The target is the putative restriction endonuclease domain-containing protein from Eubacterium.

Target sequence: MDEHHLYELIDDMVLMAPRPGVLHQSILFNLSVALAPFFKGKTCRPFSELEVRLNKDIFVPDISVLCDPEKFSDQRYEGAPDIAVEILSPGSMRTDLFTKLNKYQLAGVQEYWIVSPKSKTIIVHTFWKREVSEYTLEETLASGIFEDLKIPLSDIFPKTP

Starting minibinder sequence: RTFKFKTPEGEVEVEEEFLKRFFGPDLFDLFDDDEDFFPPGFEDSPLFEILIENYLKDQAARQ

Predicted structure:
């Protein structure tokens, strides 16, 4: 029985994601661990699965890097994250690749990371530069907005036997 | 294979491998037997402008 669901409100529709599997959760944890040291003591902070309001829509990115302390309410962040991260799952792929990519760009998200567990790749859209980068397992992700934020993909994706 | 998109200047054919670099290699998991996997109005979106701009840069770099 699924005991945990995340709900998003997009274009007046409530969207429910299935409970993520072991691989998705492992990648989320590893990525969170990779991000935490970089942001320790900085104004910008990473959060996992925090509600973010963009206009009328409410999103729940797998990870968001949130930089404006005045935009937090008790429940959510009111505005565009500097980084939004989505880890693909079979039930959400069309939304992640089209709907969120478009809405995040329009709302002023600065960078969007699309993480594929299947292919062990990360696509990084740096919207203000209008640039896209692809990273594979042997590579190190470099953020286009945080100069020293670099994460080897081997730290994110669990090894296969 | 290639995918055709309409621009104000005419049709542009974009290679499958480039779409994979832009959206990710899993993009074609959306391409079951149905032909309409890009959402309606995609060619009018700001995202499409970024896609075409990056594709044209990629093509120029191959020369």
């Amino acid at each position: 029985m699924d005991e945990h669901h995340l709900y998003e409100l997009i274009d007046d529709m409530v969207l429910m994601a299935p409970r993520p599997g072991v691989l998705h959760q492992s990648i989320l944890f590893n990525l969170s661990v990779a991000l935490a040291p970089f942001f320790k003591g900085k104004t910008c902070r990473p959060f996992s699965e925090l509600e973010v309001r963009l206009n009328k829509d409410i999103f729940v990115p797998d990870i968001s890097v949130l930089c404006d302390p005045e935009k937090f309410s008790d429940q959510r962040y009111e505005g565009a994250p500097d980084i939004a991260v989505e880890i693909l799952s079979p039930g959400s792929m069309r939304t992640d690749l089209f709907t969120k990519l478009n809405k995040y760009q329009l709302a002023g998200v600065q960078e969007y990371w699309i993480v594929s567990p299947k292919s062990k790749t990360i696509i990084v859209h740096t919207f203000w530069k209008r640039e896209v980068s692809e990273y594979t397992l042997e590579e190190t992700l470099a953020s286009g907005i945080f100069e020293d934020l670099k994460i080897p993909l081997s730290d994110i994706f669990p090894k296969t036997p | 294979r290639t995918f055709k998109f309409k621009t104000p200047e005419g049709e542009v054919e974009v290679e499958e491998e480039f779409l994979k670099r832009f959206f990710g290699p899993d993009l074609f998991d959306l391409f079951d037997d149905d032909e309409d996997f890009f959402p309606p109005g995609f060619e009018d979106s700001p995202l499409f402008e970024i896609l075409i701009e990056n594709y044209l840069k990629d093509q120029a770099a191959r020369q």

All structures and outcomes described here are computed, and none has been measured experimentally.

## Round 1

R21K+L27I+I50L greatly improves predicted binding over the starting design. In the binder's second helix, Leu50 keeps the contact with target Arg130 and also reaches Gln105 and Phe127. In the binder's loop, Ile27 adds target Leu97 to the existing Phe98 contact, while Lys21 in the first helix remains as peripheral as the arginine was. Branching differently at the same size may let the two aliphatic side chains fit better, although no single replacement can be credited. All three carry forward as the incumbent.

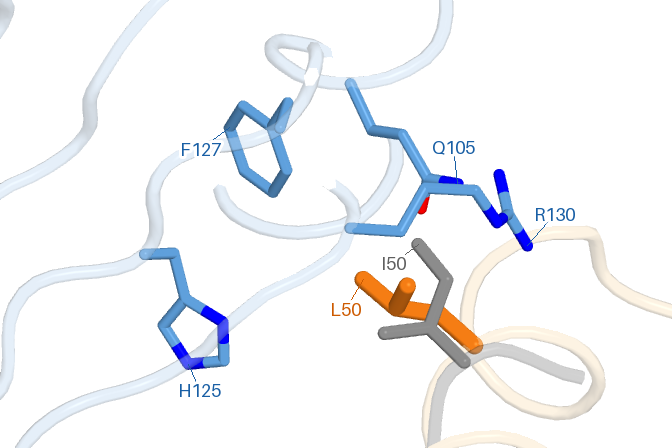
I50L is shown with target Gln105, His125, Phe127 and Arg130, with the old side chain in gray, the new one in orange and target residues in blue. Only one of the repeated predictions is pictured each time, with dashes for its possible hydrogen bonds; the description keeps to bonds found in a majority of the models.

## Round 2

F31Y leaves predicted binding essentially unchanged. Neither ring makes a stable contact with the target from this position in the binder's loop, so the added hydroxyl apparently has little to act on. The incumbent stays.

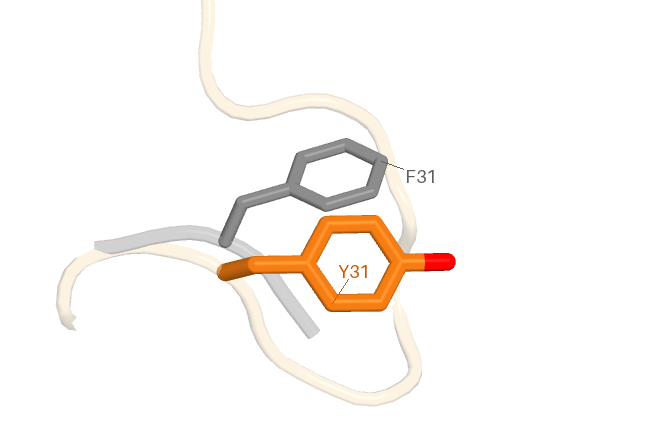
F31Y is shown with no target residue near enough to draw.

## Round 3

With L50F, predicted affinity falls. The binder's new ring retains target Phe127 and Arg130 and reaches His125 and Glu131, but gives up Gln105. The contacts alone do not explain the decline, though a rigid aromatic group may fit this site less well than leucine. Leu50 is retained.

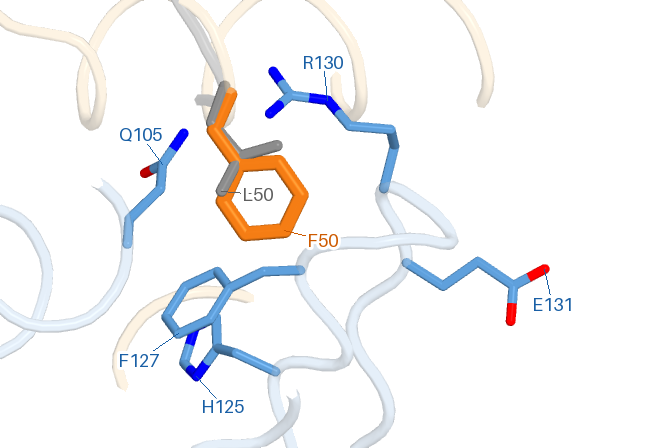
L50F is shown with target Gln105, His125, Phe127, Arg130 and Glu131.

## Round 4

D26Y+I27Q+L50F sharply reduces predicted binding, and the variant has no reliable docked structure. In the incumbent, binder Asp26 hydrogen-bonds to target Ser116 and lies against Lys118, while Ile27 covers Leu97 and Phe98. The loop replacements remove a negative charge beside a lysine and put a polar amide on a hydrophobic patch. Since L50F alone costs less, one or both probably add to the damage. None is kept.

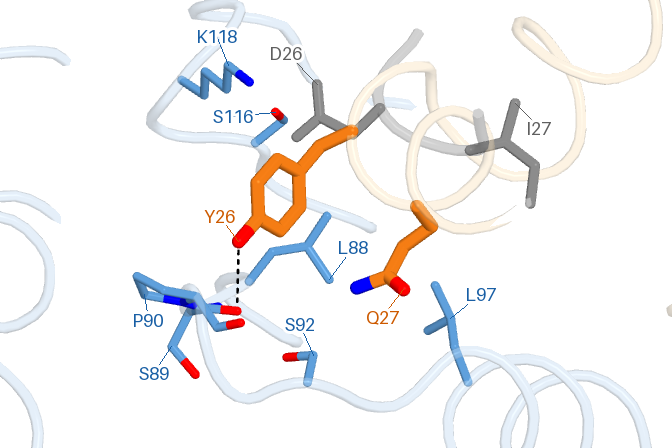
D26Y and I27Q are shown with target residues including Leu88, Leu97, Ser116 and Lys118.

## Round 5

F23H is expected to hurt severely, and the model cannot place this variant on the target with confidence. Phe23, in the binder's first helix, normally rests on target Leu97, Phe98 and Leu101. Histidine is smaller and more polar, and these nonpolar side chains offer its nitrogens no hydrogen-bond partner, which likely accounts for the loss. The incumbent stands.

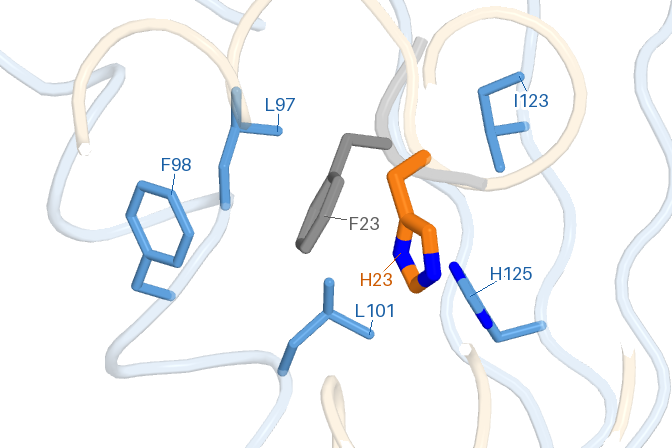
F23H, overlaid on the earlier design's pose, is shown with target residues including Leu97, Phe98 and Leu101.

## Round 6

Predicted affinity holds about level with K21M+F37L. Binder Met21 settles against target Val132, which the lysine only grazes. In the loop, Leu37 loses the backbone hydrogen bond to target Arg94 and most of the Phe98 packing that Phe37 provides. A gain and a loss may cancel, or both may be minor. Neither replacement is adopted.

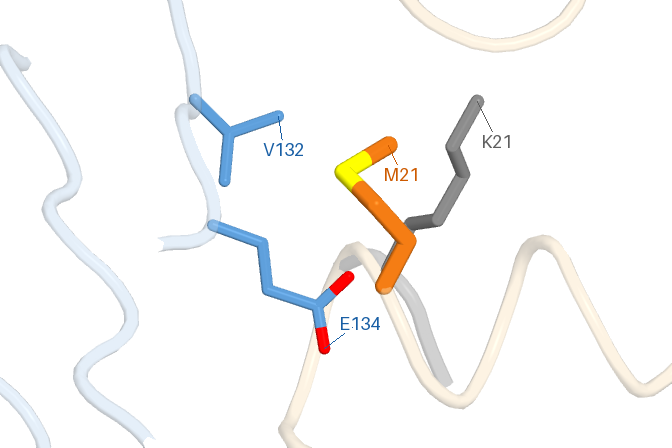
K21M is shown with target Val132 and Glu134.

## Round 7

F22Y decreases predicted affinity. Binder Tyr22 preserves the backbone hydrogen bond and packing with target His125, and also contacts Val132, so its contacts give no clear reason for the result. One possibility is that the hydroxyl sheds water near the target's strands without finding a replacement partner. Phe22 remains.

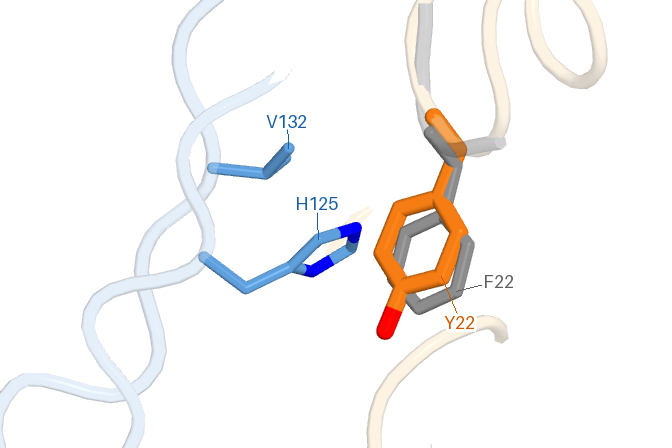
F22Y is shown with target His125 and Val132.

## Round 8

Predicted binding is reduced by N54A. Asn54, in the binder's second helix, hydrogen-bonds to the backbone of target Arg130, whereas alanine has no polar side chain and only brushes that residue. Elsewhere, binder Phe18 and Lys21 gain contact with target Val132, while Phe37 loses its bond to Arg94. The missing amide bond is the most direct explanation, and Asn54 is kept.

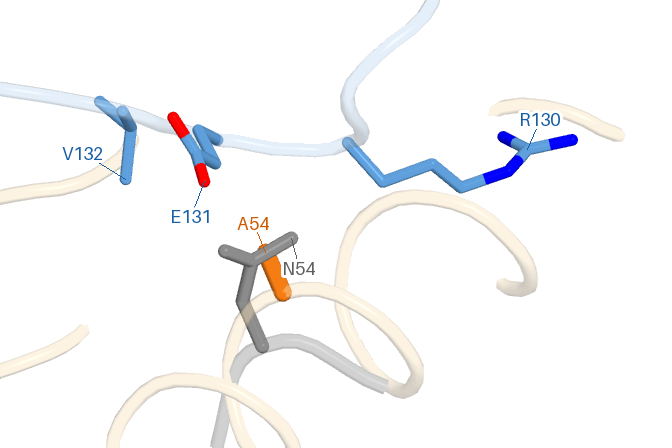
N54A is shown with target Arg130, Glu131 and Val132.

## Round 9

D26S+E53D causes a large fall in predicted affinity. Binder Ser26 still hydrogen-bonds to target Ser116, but lacks a charge and no longer contacts Leu88 or Lys118, and neighboring Ile27 loses target Phe98. In the second helix, Asp53 preserves the salt bridge to target Arg130 without the packing of the longer glutamate. Keeping these polar links is apparently not enough, although the cost cannot be divided between the replacements. Both are dropped.

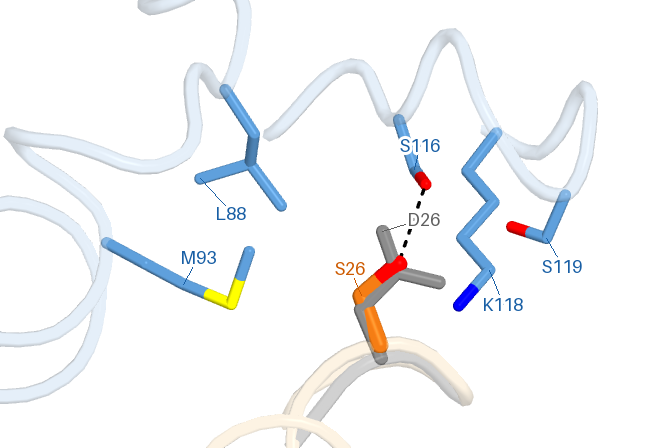
D26S is shown with target residues including Leu88, Met93, Ser116 and Lys118.

## Round 10

For I27M+L47H, predicted binding is strongly reduced. Binder Met27 loses the packing that isoleucine makes on target Leu97 and Phe98. His47, in the second helix, stays against target Leu101 and Asn102 but loses Phe98 and the backbone hydrogen bond to Asn102. Binder Phe23 also parts from Leu97. A flexible chain and a polar ring seem to cover this hydrophobic face poorly, though either could be the main cause. The incumbent is retained.

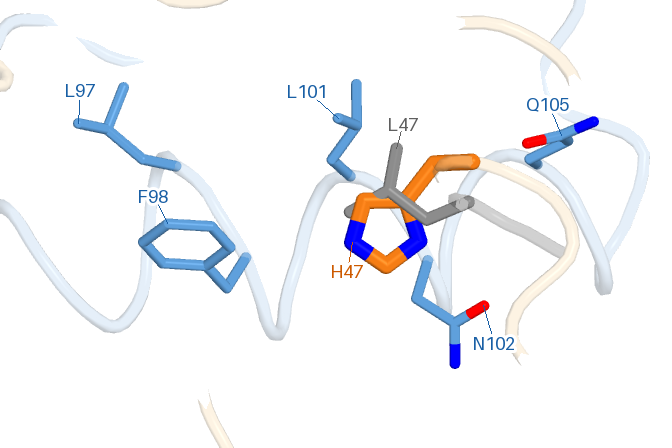
L47H is shown with target Leu97, Phe98, Leu101, Asn102 and Gln105.

## Round 11

Predicted affinity decreases with I27F+L50S. Binder Phe27 keeps target Leu97 and Phe98 and adds Arg94, to which the loop forms new backbone hydrogen bonds. Ser50, however, loses target Phe127 and scarcely reaches Gln105 and Arg130. Shrinking leucine to a small polar residue plausibly outweighs any benefit in the loop, but the phenylalanine's own effect is unresolved. Neither carries forward.

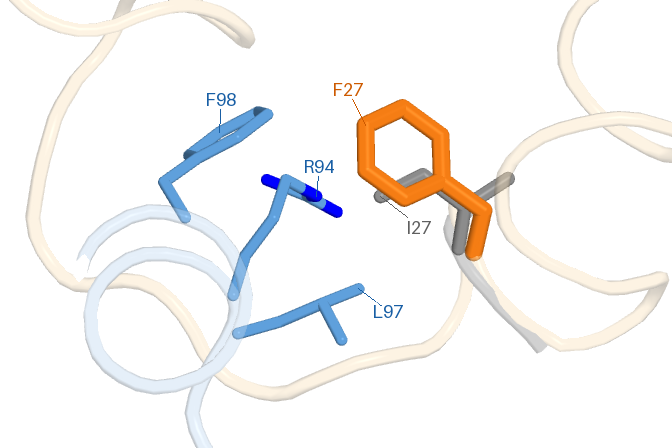
I27F is shown with target Arg94, Leu97 and Phe98.

## Round 12

Predicted affinity rises with P46V+L47A. In the binder's second helix, Val46 keeps the contact with target Leu106, adds Gln105, and forms backbone hydrogen bonds to Asn102 and Gln105. Ala47 gives up target Phe98 but retains Leu101 and Asn102, including the backbone bond, and binder Phe22 now reaches Leu101.

Replacing proline frees a backbone NH, and the small alanine may let the helix sit closer to the target. Their separate contributions are unknown, but a large side chain at position 47 is evidently dispensable in this pairing. Both replacements enter the incumbent.

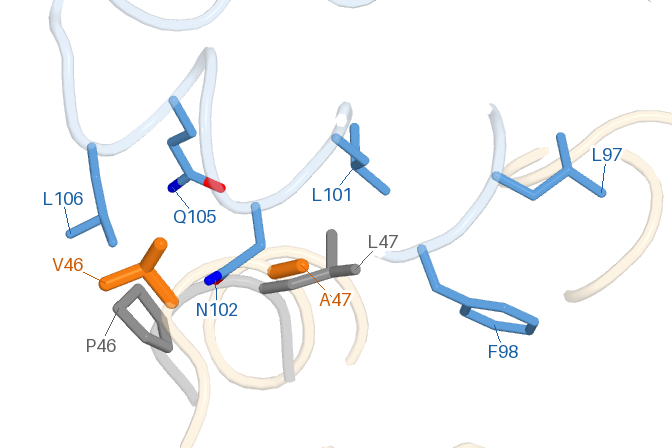
P46V and L47A are shown with target residues including Leu101, Asn102, Gln105 and Leu106.

## Round 13

L30D improves predicted binding. Leu30, in the binder's loop, lies against target Met93, Arg94 and Phe98. Aspartate instead concentrates on Arg94, forming a salt bridge and hydrogen bonds that involve the backbone of each residue. Binder Ile27, Phe31 and Phe37 also gain packing on this arginine, while Asp26 loses target Leu88 and Met93. Charge pairing, with the loop gathered around it, appears to be worth more than the lost hydrophobic contacts. Asp30 joins the incumbent.

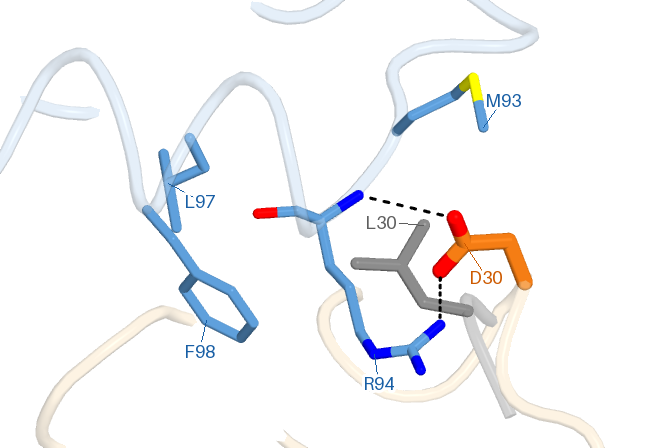
L30D is shown with target Met93, Arg94, Leu97 and Phe98.

## Round 14

K20Q+F28L+S45T makes no appreciable difference to predicted binding. Binder position 20 only skims target Ile123 with either residue, and position 28 has no persistent target contact before or after. Thr45, at the end of the loop, meets target Asn102 more fully than serine does, without a net benefit. These positions seem peripheral, and the incumbent stays.

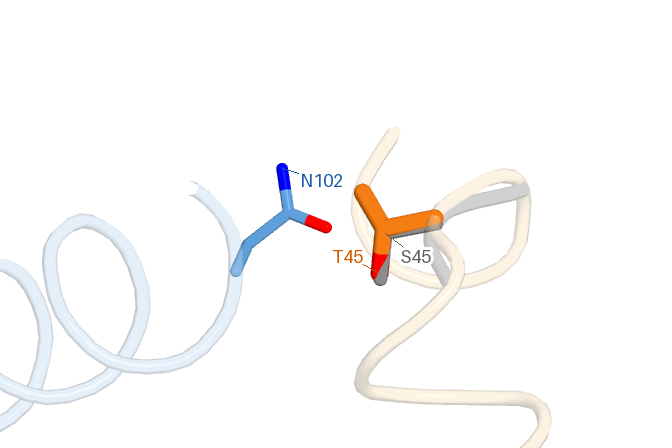
S45T is shown with target Asn102.

## Round 15

D30L+D44N is expected to hurt. Binder Leu30 regains target Met93 and Phe98 and keeps a backbone hydrogen bond to Arg94, but the salt bridge disappears, as does the packing of binder Ile27 and Phe31 on that arginine. Loop position 44 makes no lasting target contact as either residue. Because this reverses round 13, the loss of Asp30 is the likely cause. Both replacements are discarded.

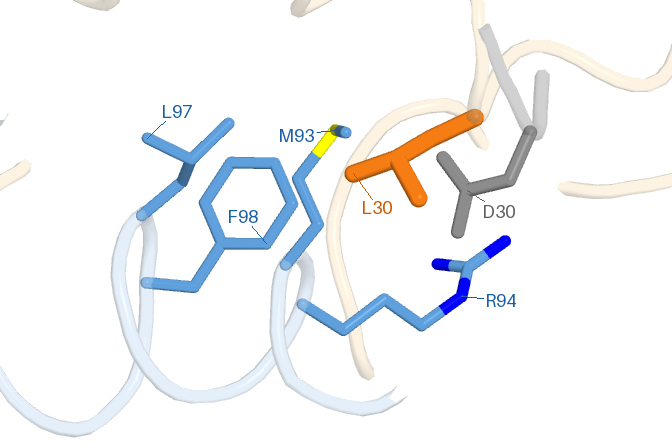
D30L is shown with target Met93, Arg94, Leu97 and Phe98.

## Round 16

Predicted affinity falls with K20Q+F23L+S45T. Binder Leu23 contacts target Phe98 but misses Leu97 and Leu101, and Ile27 loses target Arg94 and Phe98. Gln20 and Thr45 behave as they do in the neutral round 14, which points to F23L as the probable cause. Together with F23H, this suggests that the site needs both the size and the nonpolar character of phenylalanine. The incumbent is retained.

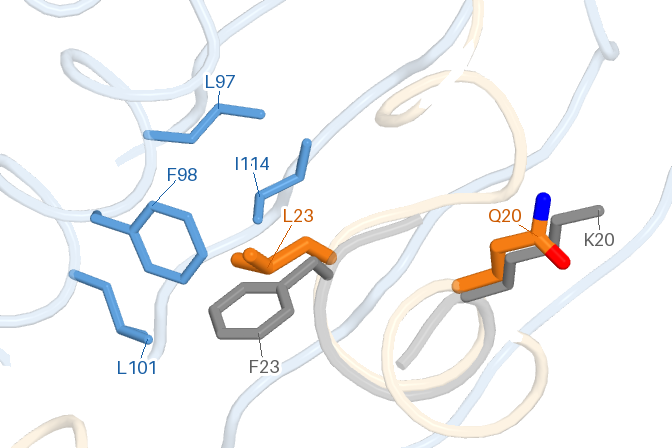
F23L and K20Q are shown with target Leu97, Phe98, Leu101 and Ile114.

## Final design and target preferences

The best design is the incumbent from round 13, which carries R21K+L27I+L30D+P46V+L47A+I50L. Its modelled interface is confident, and its predicted binding is greatly improved over the start.

Final sequence: RTFKFKTPEGEVEVEEEFLKKFFGPDIFDDFDDDEDFFPPGFEDSVAFELLIENYLKDQAARQ

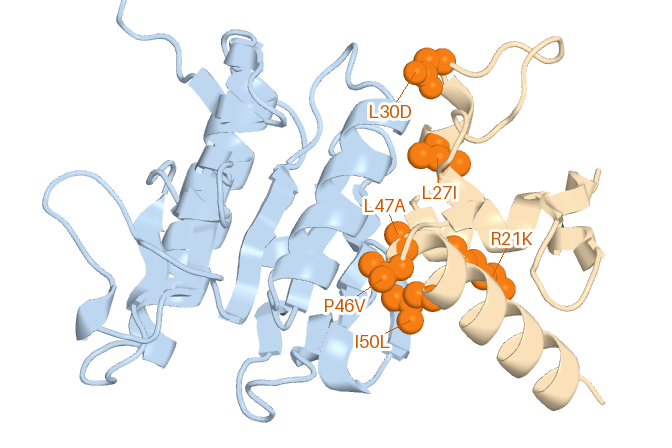
The whole final complex is shown with the target in pale blue, the binder in pale orange and the side chains that differ from the start as orange spheres.

The predictions favor nonpolar coverage of the target's helical face at Leu97, Phe98 and Leu101. Binder Phe23 is central, supported by Ile27 and by Phe37, Phe38, Pro39 and Phe42 around target Phe98. Next to it, binder position 22 does better with phenylalanine than tyrosine against target His125.

Around this patch, the predictions favor acidic partners for the target's basic residues. Binder Asp30 with target Arg94 has the clearest support. Binder Asp26 and Asp29 near target Lys118, and Glu53 against Arg130, fit the same pattern, although none is tested alone.

In the binder's second helix, the preferred arrangement pairs Val46 with a small Ala47, their backbone bonding to target Asn102 and Gln105. Position 50 favors a medium-sized aliphatic leucine against target Gln105, Phe127 and Arg130, and position 54 an asparagine that reaches the Arg130 backbone.

On these predictions, a binder should avoid a smaller or more polar residue at 23, a hydroxyl on the ring at 22, phenylalanine at 50, and loss of the carboxylate at 30 or the amide at 54. Replacing Asp26, shortening Glu53 and placing polar side chains at 27, 47 or 50 also look unfavorable, though that evidence comes only from combined replacements.